# Mutational analysis of a minibinder against a Chloroflexota winged helix regulator

The target was a winged helix family transcriptional regulator from Chloroflexota, possibly a single domain of the protein.

Target sequence: MSSDDTSGLKISNVTIDREGRQVYCCGQPVELTWLQFNLLVYLCDNANRVCFYDELLEHAWHYDPDPGDWPIVRLAISRLRKSFQDCLNCKGVSLQIRTVRQIGYSVQISKSSQTGNM

Starting binder sequence: NMSPEEKHKIAIMIYREARKALEQGFSVEEVIKLVKRLLKENGMGEEDLKMILILLAMYMEDQQ

Folding the sequences together gives this model.
Amino acid sequence: MSSDDTSGLKISNVTIDREGRQVYCCGQPVELTWLQFNLLVYLCDNANRVCFYDELLEHAWHYDPDPGDWPIVRLAISRLRKSFQDCLNCKGVSLQIRTVRQIGYSVQISKSSQTGNM
Amino acid sequence: NMSPEEKHKIAIMIYREARKALEQGFSVEEVIKLVKRLLKENGMGEEDLKMILILLAMYMEDQQ
């Protein structure tokens, strides 16, 4: 089992350069803060399941879990969504971060086929 | 001098101190004064204040 294999975990036209800490949407760089980048990477590595608030604090950012810090996660998610809004004009982009109230967040990766004329 | 990551970590520490003050019964006005003082002491400005105030509002909303 390969822990770094994400072949089934794709966000359409969004590419993550882990070593360069750079995100691209349709080949164009998306400016993310350190917190936003780490959050996105963790969510994408764990796509299609709910990542808990405390899980995100601990594993994306290495904070000790504390419900009083959940607003930090919510603000980061809000800003991450905003950073990709300009990307929505790019064909086929399907970055969907689902909120699961009082539990956490999930990146949803579309399973629809992208073949031929899009 | 200070990287955006270092500034953000300090801002989070200030948010946590503000949250602790709210939990101890200080008024919102007293907590905002504390946040402004700590930001000034760390050479941080308006963007950091806005972020911390948003975080505090979200925290207080969670306590309802």

All structures and binding effects below were model predictions rather than measurements, and experiments might show otherwise.

1. For the Glu5Gln/Arg19Ile variant of the binder, binding was expected to be much weaker than for the baseline, initially the starting design. Both positions lay in helix 1. Glu5 had rested against target Trp34, while Arg19 had formed salt bridges with target Asp66 and Asp69, lain against Gly68 and hydrogen-bonded to its backbone. The candidate could not be placed reliably on the target. Isoleucine offers that acidic loop neither charge nor a side-chain donor, a plausible cause, although Glu5Gln may have contributed.

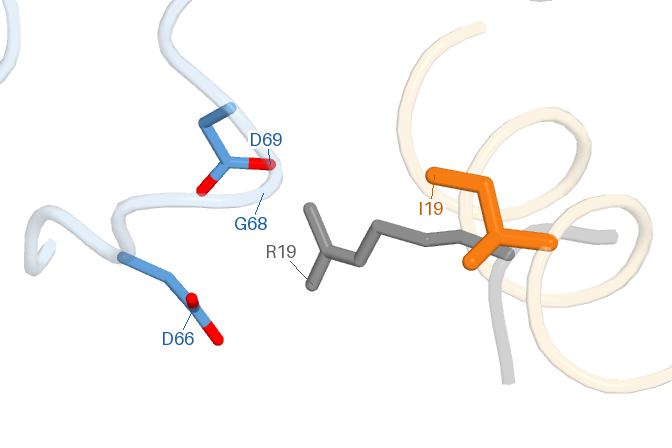
Binder mutation Arg19Ile near target Asp66, Gly68 and Asp69, with the old side chain in gray, the new one in orange and target residues in blue. Only one of the repeated predictions is pictured each time, with dashes for its possible hydrogen bonds; some don't hold up in repeat predictions, and the text doesn't count them.

2. Engineered into the baseline, Glu5Ala/Ile12Val/Ile54Val/Tyr59Phe was predicted to loosen binding. In helix 1, Glu5 had met target Trp34, and Ile12 had met target Tyr63 and Ile72. In helix 3, Ile54 had touched target Leu75, and Tyr59 target Gly68. Every mutation removed atoms from a contacting side chain, so thinner packing was a reasonable inference, but the binding mode was uncertain and no single mutation could be blamed.

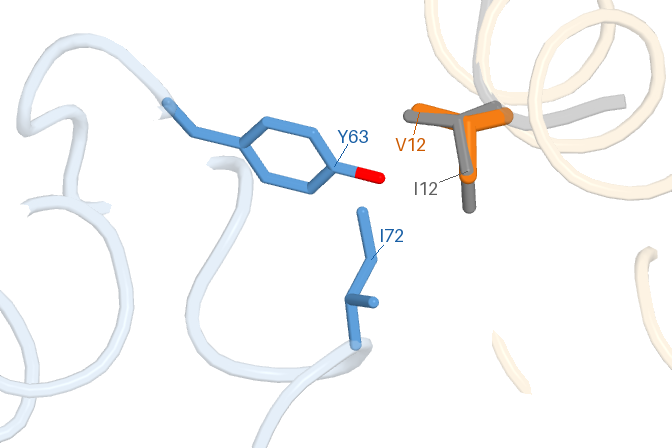
Binder mutation Ile12Val beside target Tyr63 and Ile72.

3. The interaction made by the Glu5Pro/Ile12Val/Tyr59Phe/Asp62Ser variant was computed to lose much strength against the baseline, and no dependable complex emerged. Ile12Val and Tyr59Phe were shared with candidate 2, which had suffered less. The additional cost may have come from Asp62Ser, which removed the charge that paired helix 3 with target Arg74, or from proline altering the start of helix 1 near target Trp34.

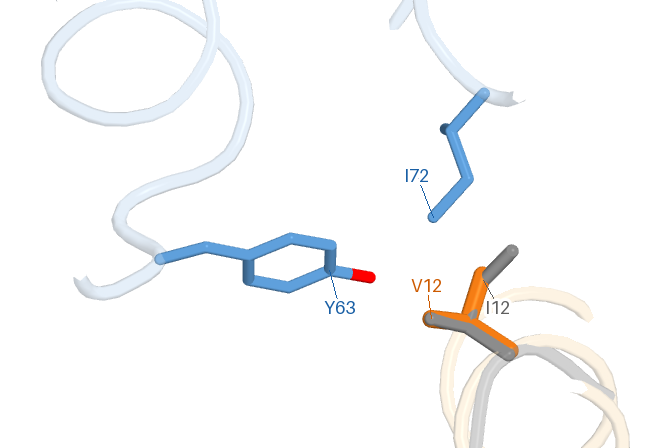
Binder mutation Ile12Val, shown with target Tyr63 and Ile72.

4. For the Arg19Gln variant, binding was expected to be far weaker than the baseline's. This candidate isolated position 19, and its placement on the target was unresolved. Glutamine can still donate hydrogen bonds, but it is shorter than arginine and neutral, so it cannot form salt bridges with target Asp66 and Asp69. Polarity alone therefore seemed insufficient here, consistent with candidate 1.

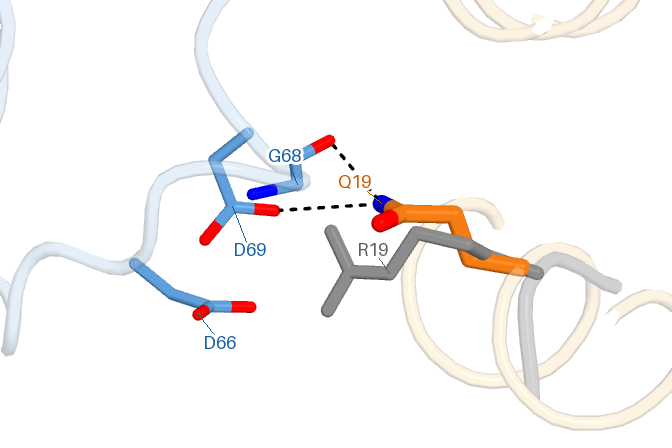
Binder mutation Arg19Gln facing target Asp66, Gly68 and Asp69.

5. Introducing Tyr15Val/Met51Arg/Tyr59Val/Asp62His was predicted to loosen binding severely. Tyr15, in helix 1, had hydrogen-bonded to the backbone of target Gly68 and leaned on target Ile72, and valine lacks both its hydroxyl and its reach. The candidate also gave up the Tyr59 ring beside target Gly68 and the acidic partner of target Arg74. Met51, in helix 3, had only grazed target Leu75 and Arg79, and an arginine there might repel the latter. Without a trustworthy model of the complex, these liabilities could not be ranked.

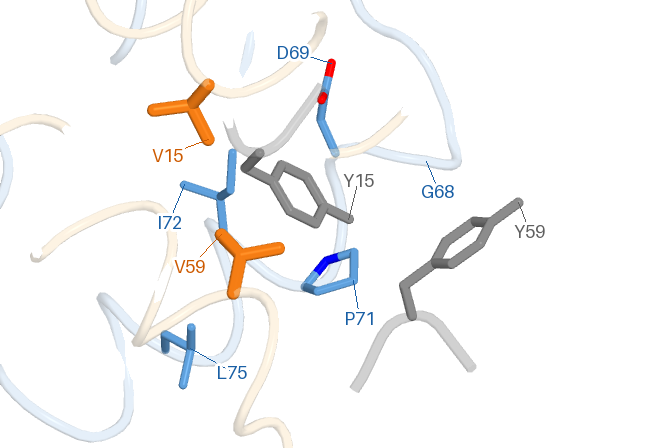
Binder mutations Tyr15Val and Tyr59Val around target Gly68, Asp69, Pro71, Ile72 and Leu75.

6. The interaction of the Tyr15Leu/Arg16Ala/Leu55Glu/Tyr59Trp variant was computed to be far weaker than that of the baseline, and its geometry was undetermined. Arg16, in helix 1, had formed a salt bridge with target Asp69, which alanine cannot do. Leu55, in helix 3, had sat against target Pro71, Ile72 and Leu75, a nonpolar patch where a carboxylate would be costly to bury. The Tyr15 hydroxyl was also removed and position 59 enlarged, leaving several possible causes.

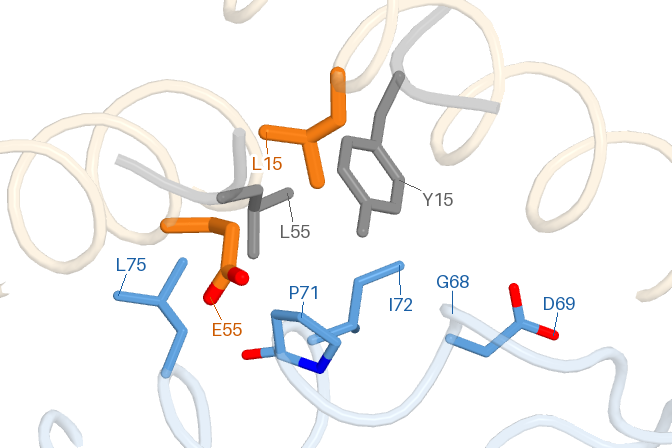
Binder mutations Leu55Glu and Tyr15Leu with target Gly68, Asp69, Pro71, Ile72 and Leu75.

7. For Tyr59Gln alone, weaker binding than the baseline's was expected. Tyr59 had covered target Gly68, whose lack of a side chain lets a flat ring approach the backbone closely. Flexible glutamine probably made a poorer cover, although the model could not settle on a bound arrangement. The predicted penalty was smaller than that of Arg19Gln.

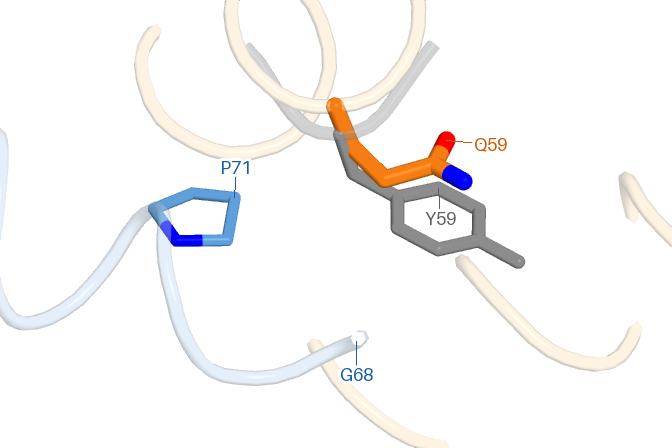
Binder mutation Tyr59Gln near target Gly68 and Pro71.

8. On its own, Tyr15Leu was predicted to loosen binding greatly, and the candidate was not docked with any certainty. Leucine remains hydrophobic and could in principle meet target Ile72, but its side chain cannot hydrogen-bond to the backbone of target Gly68. The position appeared to need the tyrosine hydroxyl, the long ring that carries it, or both. This mutation could by itself have accounted for the result of candidate 6.

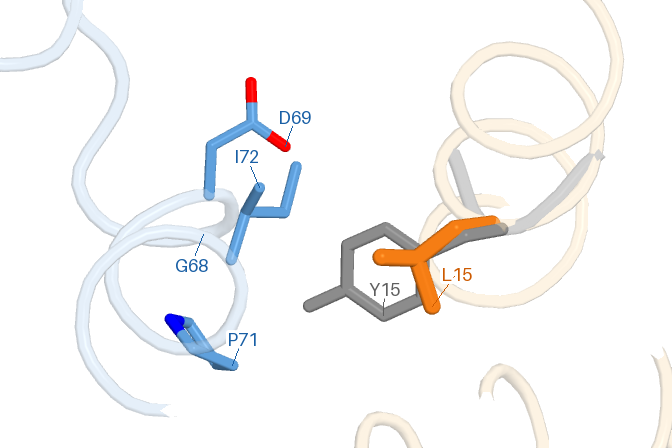
Binder mutation Tyr15Leu, laid onto the earlier design's pose, with target Gly68, Asp69, Pro71 and Ile72.

9. The interaction made by the Ile12Val/Leu55Glu variant was computed to lose a great deal of strength, with no reliable binding mode. Both original residues had contacted target Ile72, one from each interface helix. Because Ile12Val had been part of the milder loss in candidate 2, suspicion fell mainly on the charge introduced against target Pro71, Ile72 and Leu75. Leu55Glu was not tested alone, however.

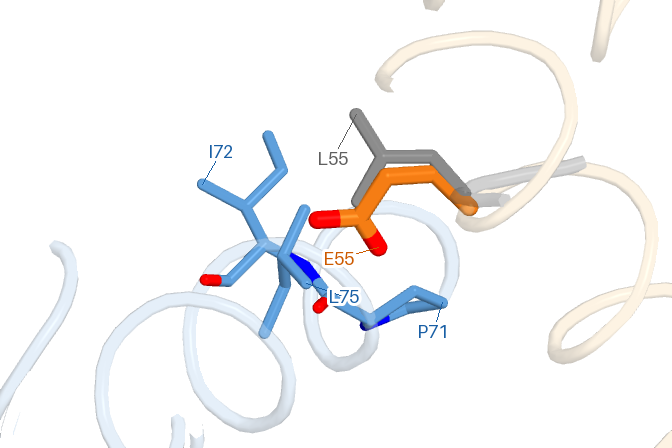
Binder mutation Leu55Glu, laid onto the earlier design's pose, with target Pro71, Ile72 and Leu75.

10. For the Tyr15Asn/Arg19Tyr/Met51Glu/Ile54Tyr variant, binding was expected to fall far below the baseline's. Asparagine was probably too short to reach target Gly68 as Tyr15 had, and tyrosine at position 19 offered no charge to target Asp66 and Asp69. Changes at either position had already proved costly in isolation. The complex was too uncertain to show whether Glu51 could pair with target Arg79, or whether Tyr54 could fit beside target Leu75.

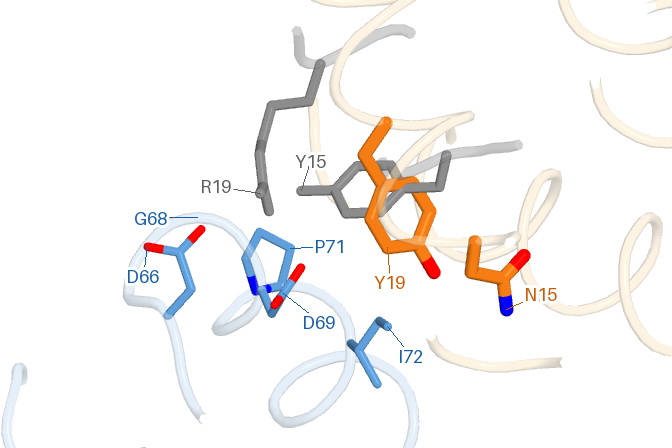
Binder mutations Arg19Tyr and Tyr15Asn with target Asp66, Gly68, Asp69, Pro71 and Ile72.

11. Engineered into the baseline, His8Asn was predicted to tighten binding. His8, in helix 1, had pressed against target Leu35, whereas the smaller asparagine only brushed it. The contacts did not explain the gain, although relief of crowding was one possibility. This candidate became the new baseline.

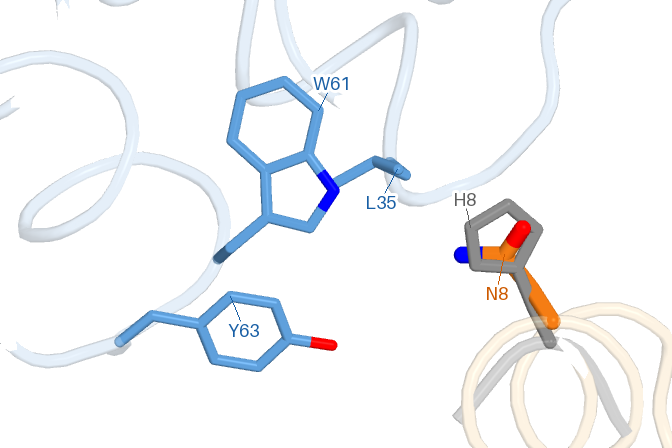
Binder mutation His8Asn among target Leu35, Trp61 and Tyr63.

12. The interaction made by the Glu5Met/Lys9His/Ile10Lys/Met51Thr variant was computed to gain strength over the baseline. Met5 kept the contact with target Trp34 and also reached target His62, an aromatic setting suited to a flexible nonpolar chain. Lys9 had made no persistent contact, but His9 hydrogen-bonded to the backbone of target Trp61 and lay against target Tyr63. Position 10 stayed clear of the target. In helix 3, Thr51 exchanged the packing of methionine against target Leu75 for a hydrogen bond to target Arg79. Elsewhere in the binder, Pro4 met target Trp34, Arg16 bonded to the backbone of target Asp64, and Ile54 regained contact with target Leu75. The broader interface probably underlay the gain, which could not be assigned to one mutation, and all four were carried forward.

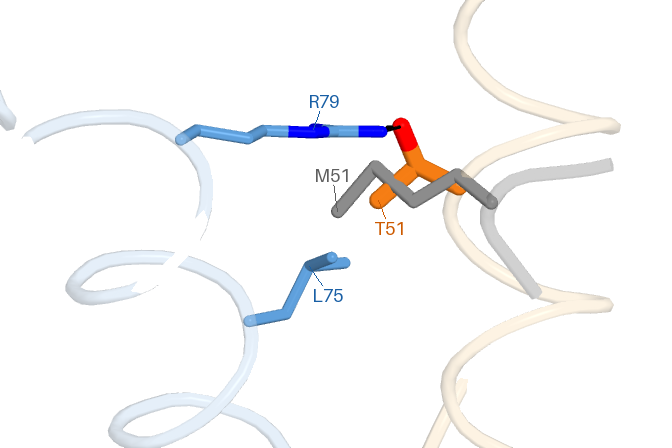
Binder mutation Met51Thr beside target Leu75 and Arg79.

13. For the Met13Glu variant, binding was expected to be stronger than the baseline's. Met13, in helix 1, had made only glancing contact with target Tyr63, whereas Glu13 hydrogen-bonded to it. A carboxylate is a good acceptor for a tyrosine hydroxyl, so the gain plausibly came from replacing a marginal contact with a specific polar one. The mutation was retained.

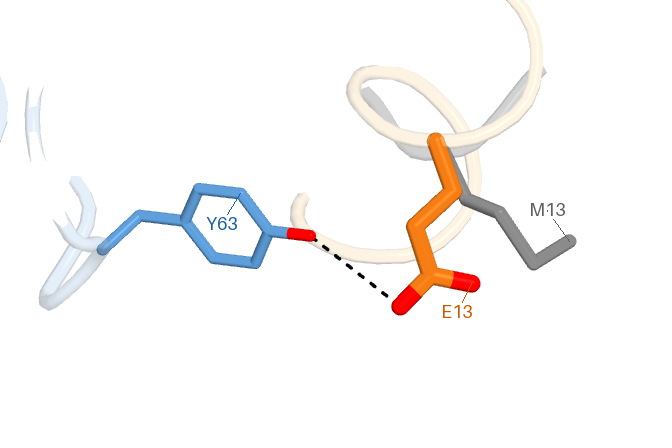
Binder mutation Met13Glu next to target Tyr63.

14. Introducing Ile12Met/Arg19Met/Met58Lys/Asp62Thr was predicted to loosen binding sharply, and no credible complex was obtained. Ile12 had by then been nestled among target Trp61, Tyr63 and Ile72, and Met58, in helix 3, had lain along target Pro71 and Arg74. The mutations removed the charges behind the salt bridges of Arg19 and Asp62, and placed a lysine near target Arg74. Poorer charge complementarity was a likely explanation, and the effect of Ile12Met could not be separated from it.

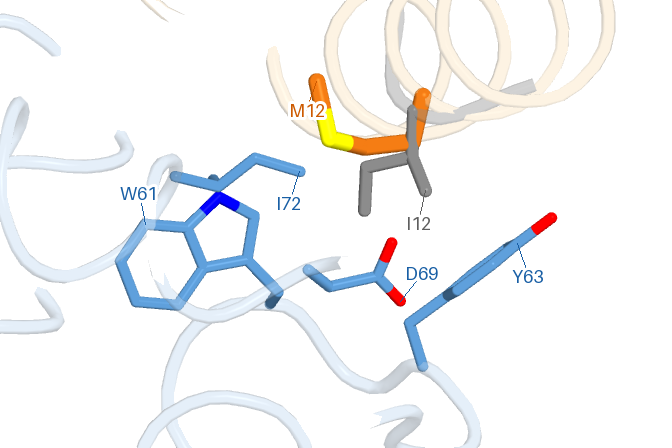
Binder mutation Ile12Met, laid onto the earlier design's pose, with target Trp61, Tyr63, Asp69 and Ile72.

15. The interaction made by the Val31Thr variant was computed to keep about the strength of the baseline. Position 31 lay in helix 2, and neither residue made lasting contact with the target. A similarly shaped side chain away from the interface would be expected to matter little. The baseline kept Val31.

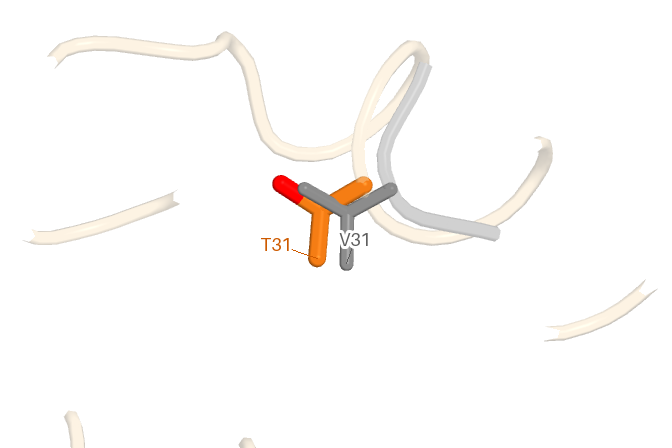
Binder mutation Val31Thr, with no target residue close enough to be drawn.

16. For the Met5Glu/Asn8His/His9Lys/Thr51Met variant, which restored four starting residues, binding was expected to be much weaker than the baseline's. Glu5 touched target Trp34 instead of His62, and His8 contacted target Leu35, as Asn8 did in this baseline. Lys9 turned to target Trp34, abandoning the hydrogen bonds of His9 to the backbone of target Trp61 and His62 and its contact with target Tyr63. Met51 lost the hydrogen bond to target Arg79 and only skimmed that residue and Leu75. Unmutated binder residues suffered too, as Ile12 left target Trp61, and Glu13 and Arg16 lost their hydrogen bonds to target Tyr63 and Asp64, respectively. The restored positions thus seemed, as a group, to govern how closely helix 1 sat against this target loop.

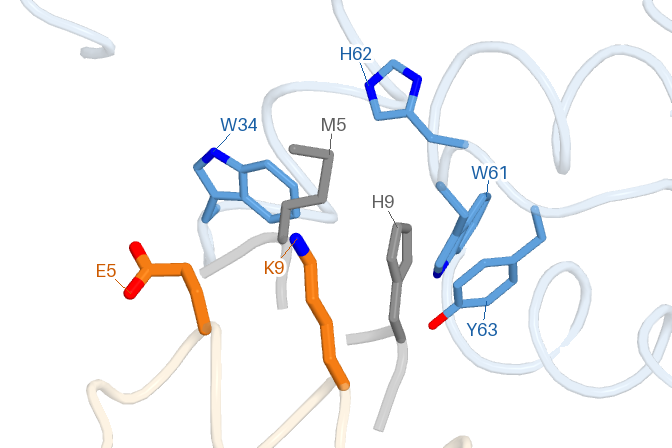
Binder mutations His9Lys and Met5Glu with target Trp34, Trp61, His62 and Tyr63.

17. Engineered into the baseline, Ala11Ile/Leu55Val was predicted to tighten binding. Position 11, in helix 1, did not engage the target before or after. Val55 met the same target residues as leucine had, Pro71, Ile72 and Leu75, while binder Arg16 lost a contact with target Tyr63. These contacts did not account for the gain. Ile11 may have improved the binder's internal packing, or valine may have fitted the nonpolar patch more neatly. Both mutations were carried forward.

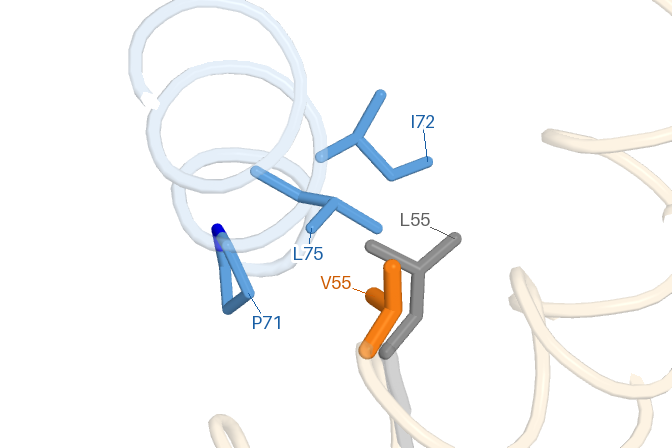
Binder mutation Leu55Val against target Pro71, Ile72 and Leu75.

18. The interaction made by the Tyr15Met/Arg19Ile/Val55Leu/Asp62Ile variant was computed to lose heavily against the baseline, and its position on the target was unresolved. Nonpolar side chains replaced the Tyr15 hydrogen bond to target Gly68, the Arg19 salt bridges to target Asp66 and Asp69, and the Asp62 salt bridge to target Arg74. These losses were more likely responsible than the return of Leu55, which earlier baselines had accommodated.

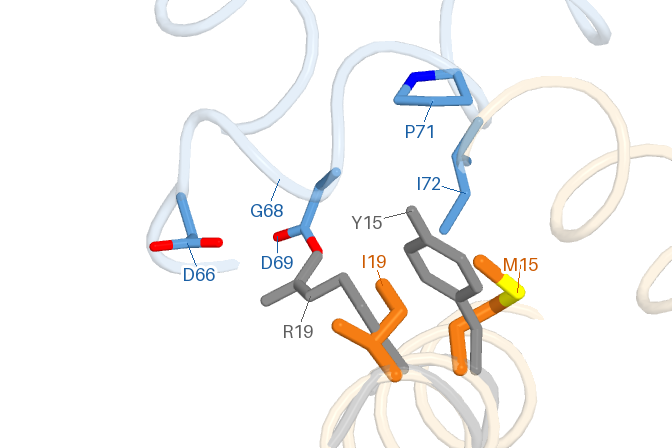
Binder mutations Arg19Ile and Tyr15Met, laid onto the earlier design's pose, with target Asp66, Gly68, Asp69, Pro71 and Ile72.

The best design overall was candidate 17, which carried Glu5Met/His8Asn/Lys9His/Ile10Lys/Ala11Ile/Met13Glu/Met51Thr/Leu55Val. It was predicted to bind far more strongly than the starting design, through a confidently modelled interface.

Final binder sequence: NMSPMEKNHKIIEIYREARKALEQGFSVEEVIKLVKRLLKENGMGEEDLKTILIVLAMYMEDQQ

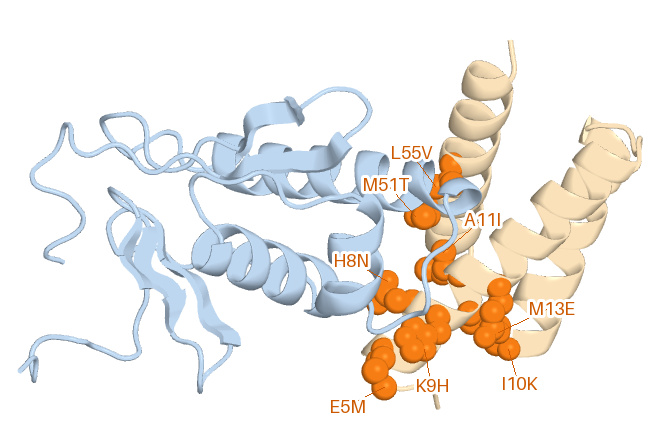
The whole final complex, with the target in pale blue, the binder in pale orange and side chains that differ from the start as orange spheres.

Against this target, the predictions favored a binder that engaged the stretch from Trp61 to Asp69 with precise polar contacts. The clearest requirements, each supported by a single mutation, were binder Arg19, a long cation for target Asp66 and Asp69, and binder Tyr15, an aromatic donor to the backbone of target Gly68. Binder Glu13 was favored as an acceptor for target Tyr63, as were asparagine over histidine at position 8 and tyrosine over glutamine at position 59.

Evidence for the other positions came from combined mutations and modelled contacts. In helix 1, it favored Met5 against target Trp34 and His62, His9 bonding to the loop backbone, and Arg16 addressing target Asp64 and Asp69. Nonpolar Ile12, Ile54, Val55 and Met58 covered the target surface formed by Trp61, Tyr63, Pro71, Ile72 and Leu75, while Thr51 and Asp62 supplied polar partners for target Arg79 and Arg74, respectively. The predictions disfavored replacing Tyr15 or Arg19, and also disfavored candidates that removed the acid at position 62, put charge on the nonpolar patch or trimmed several packing side chains at once.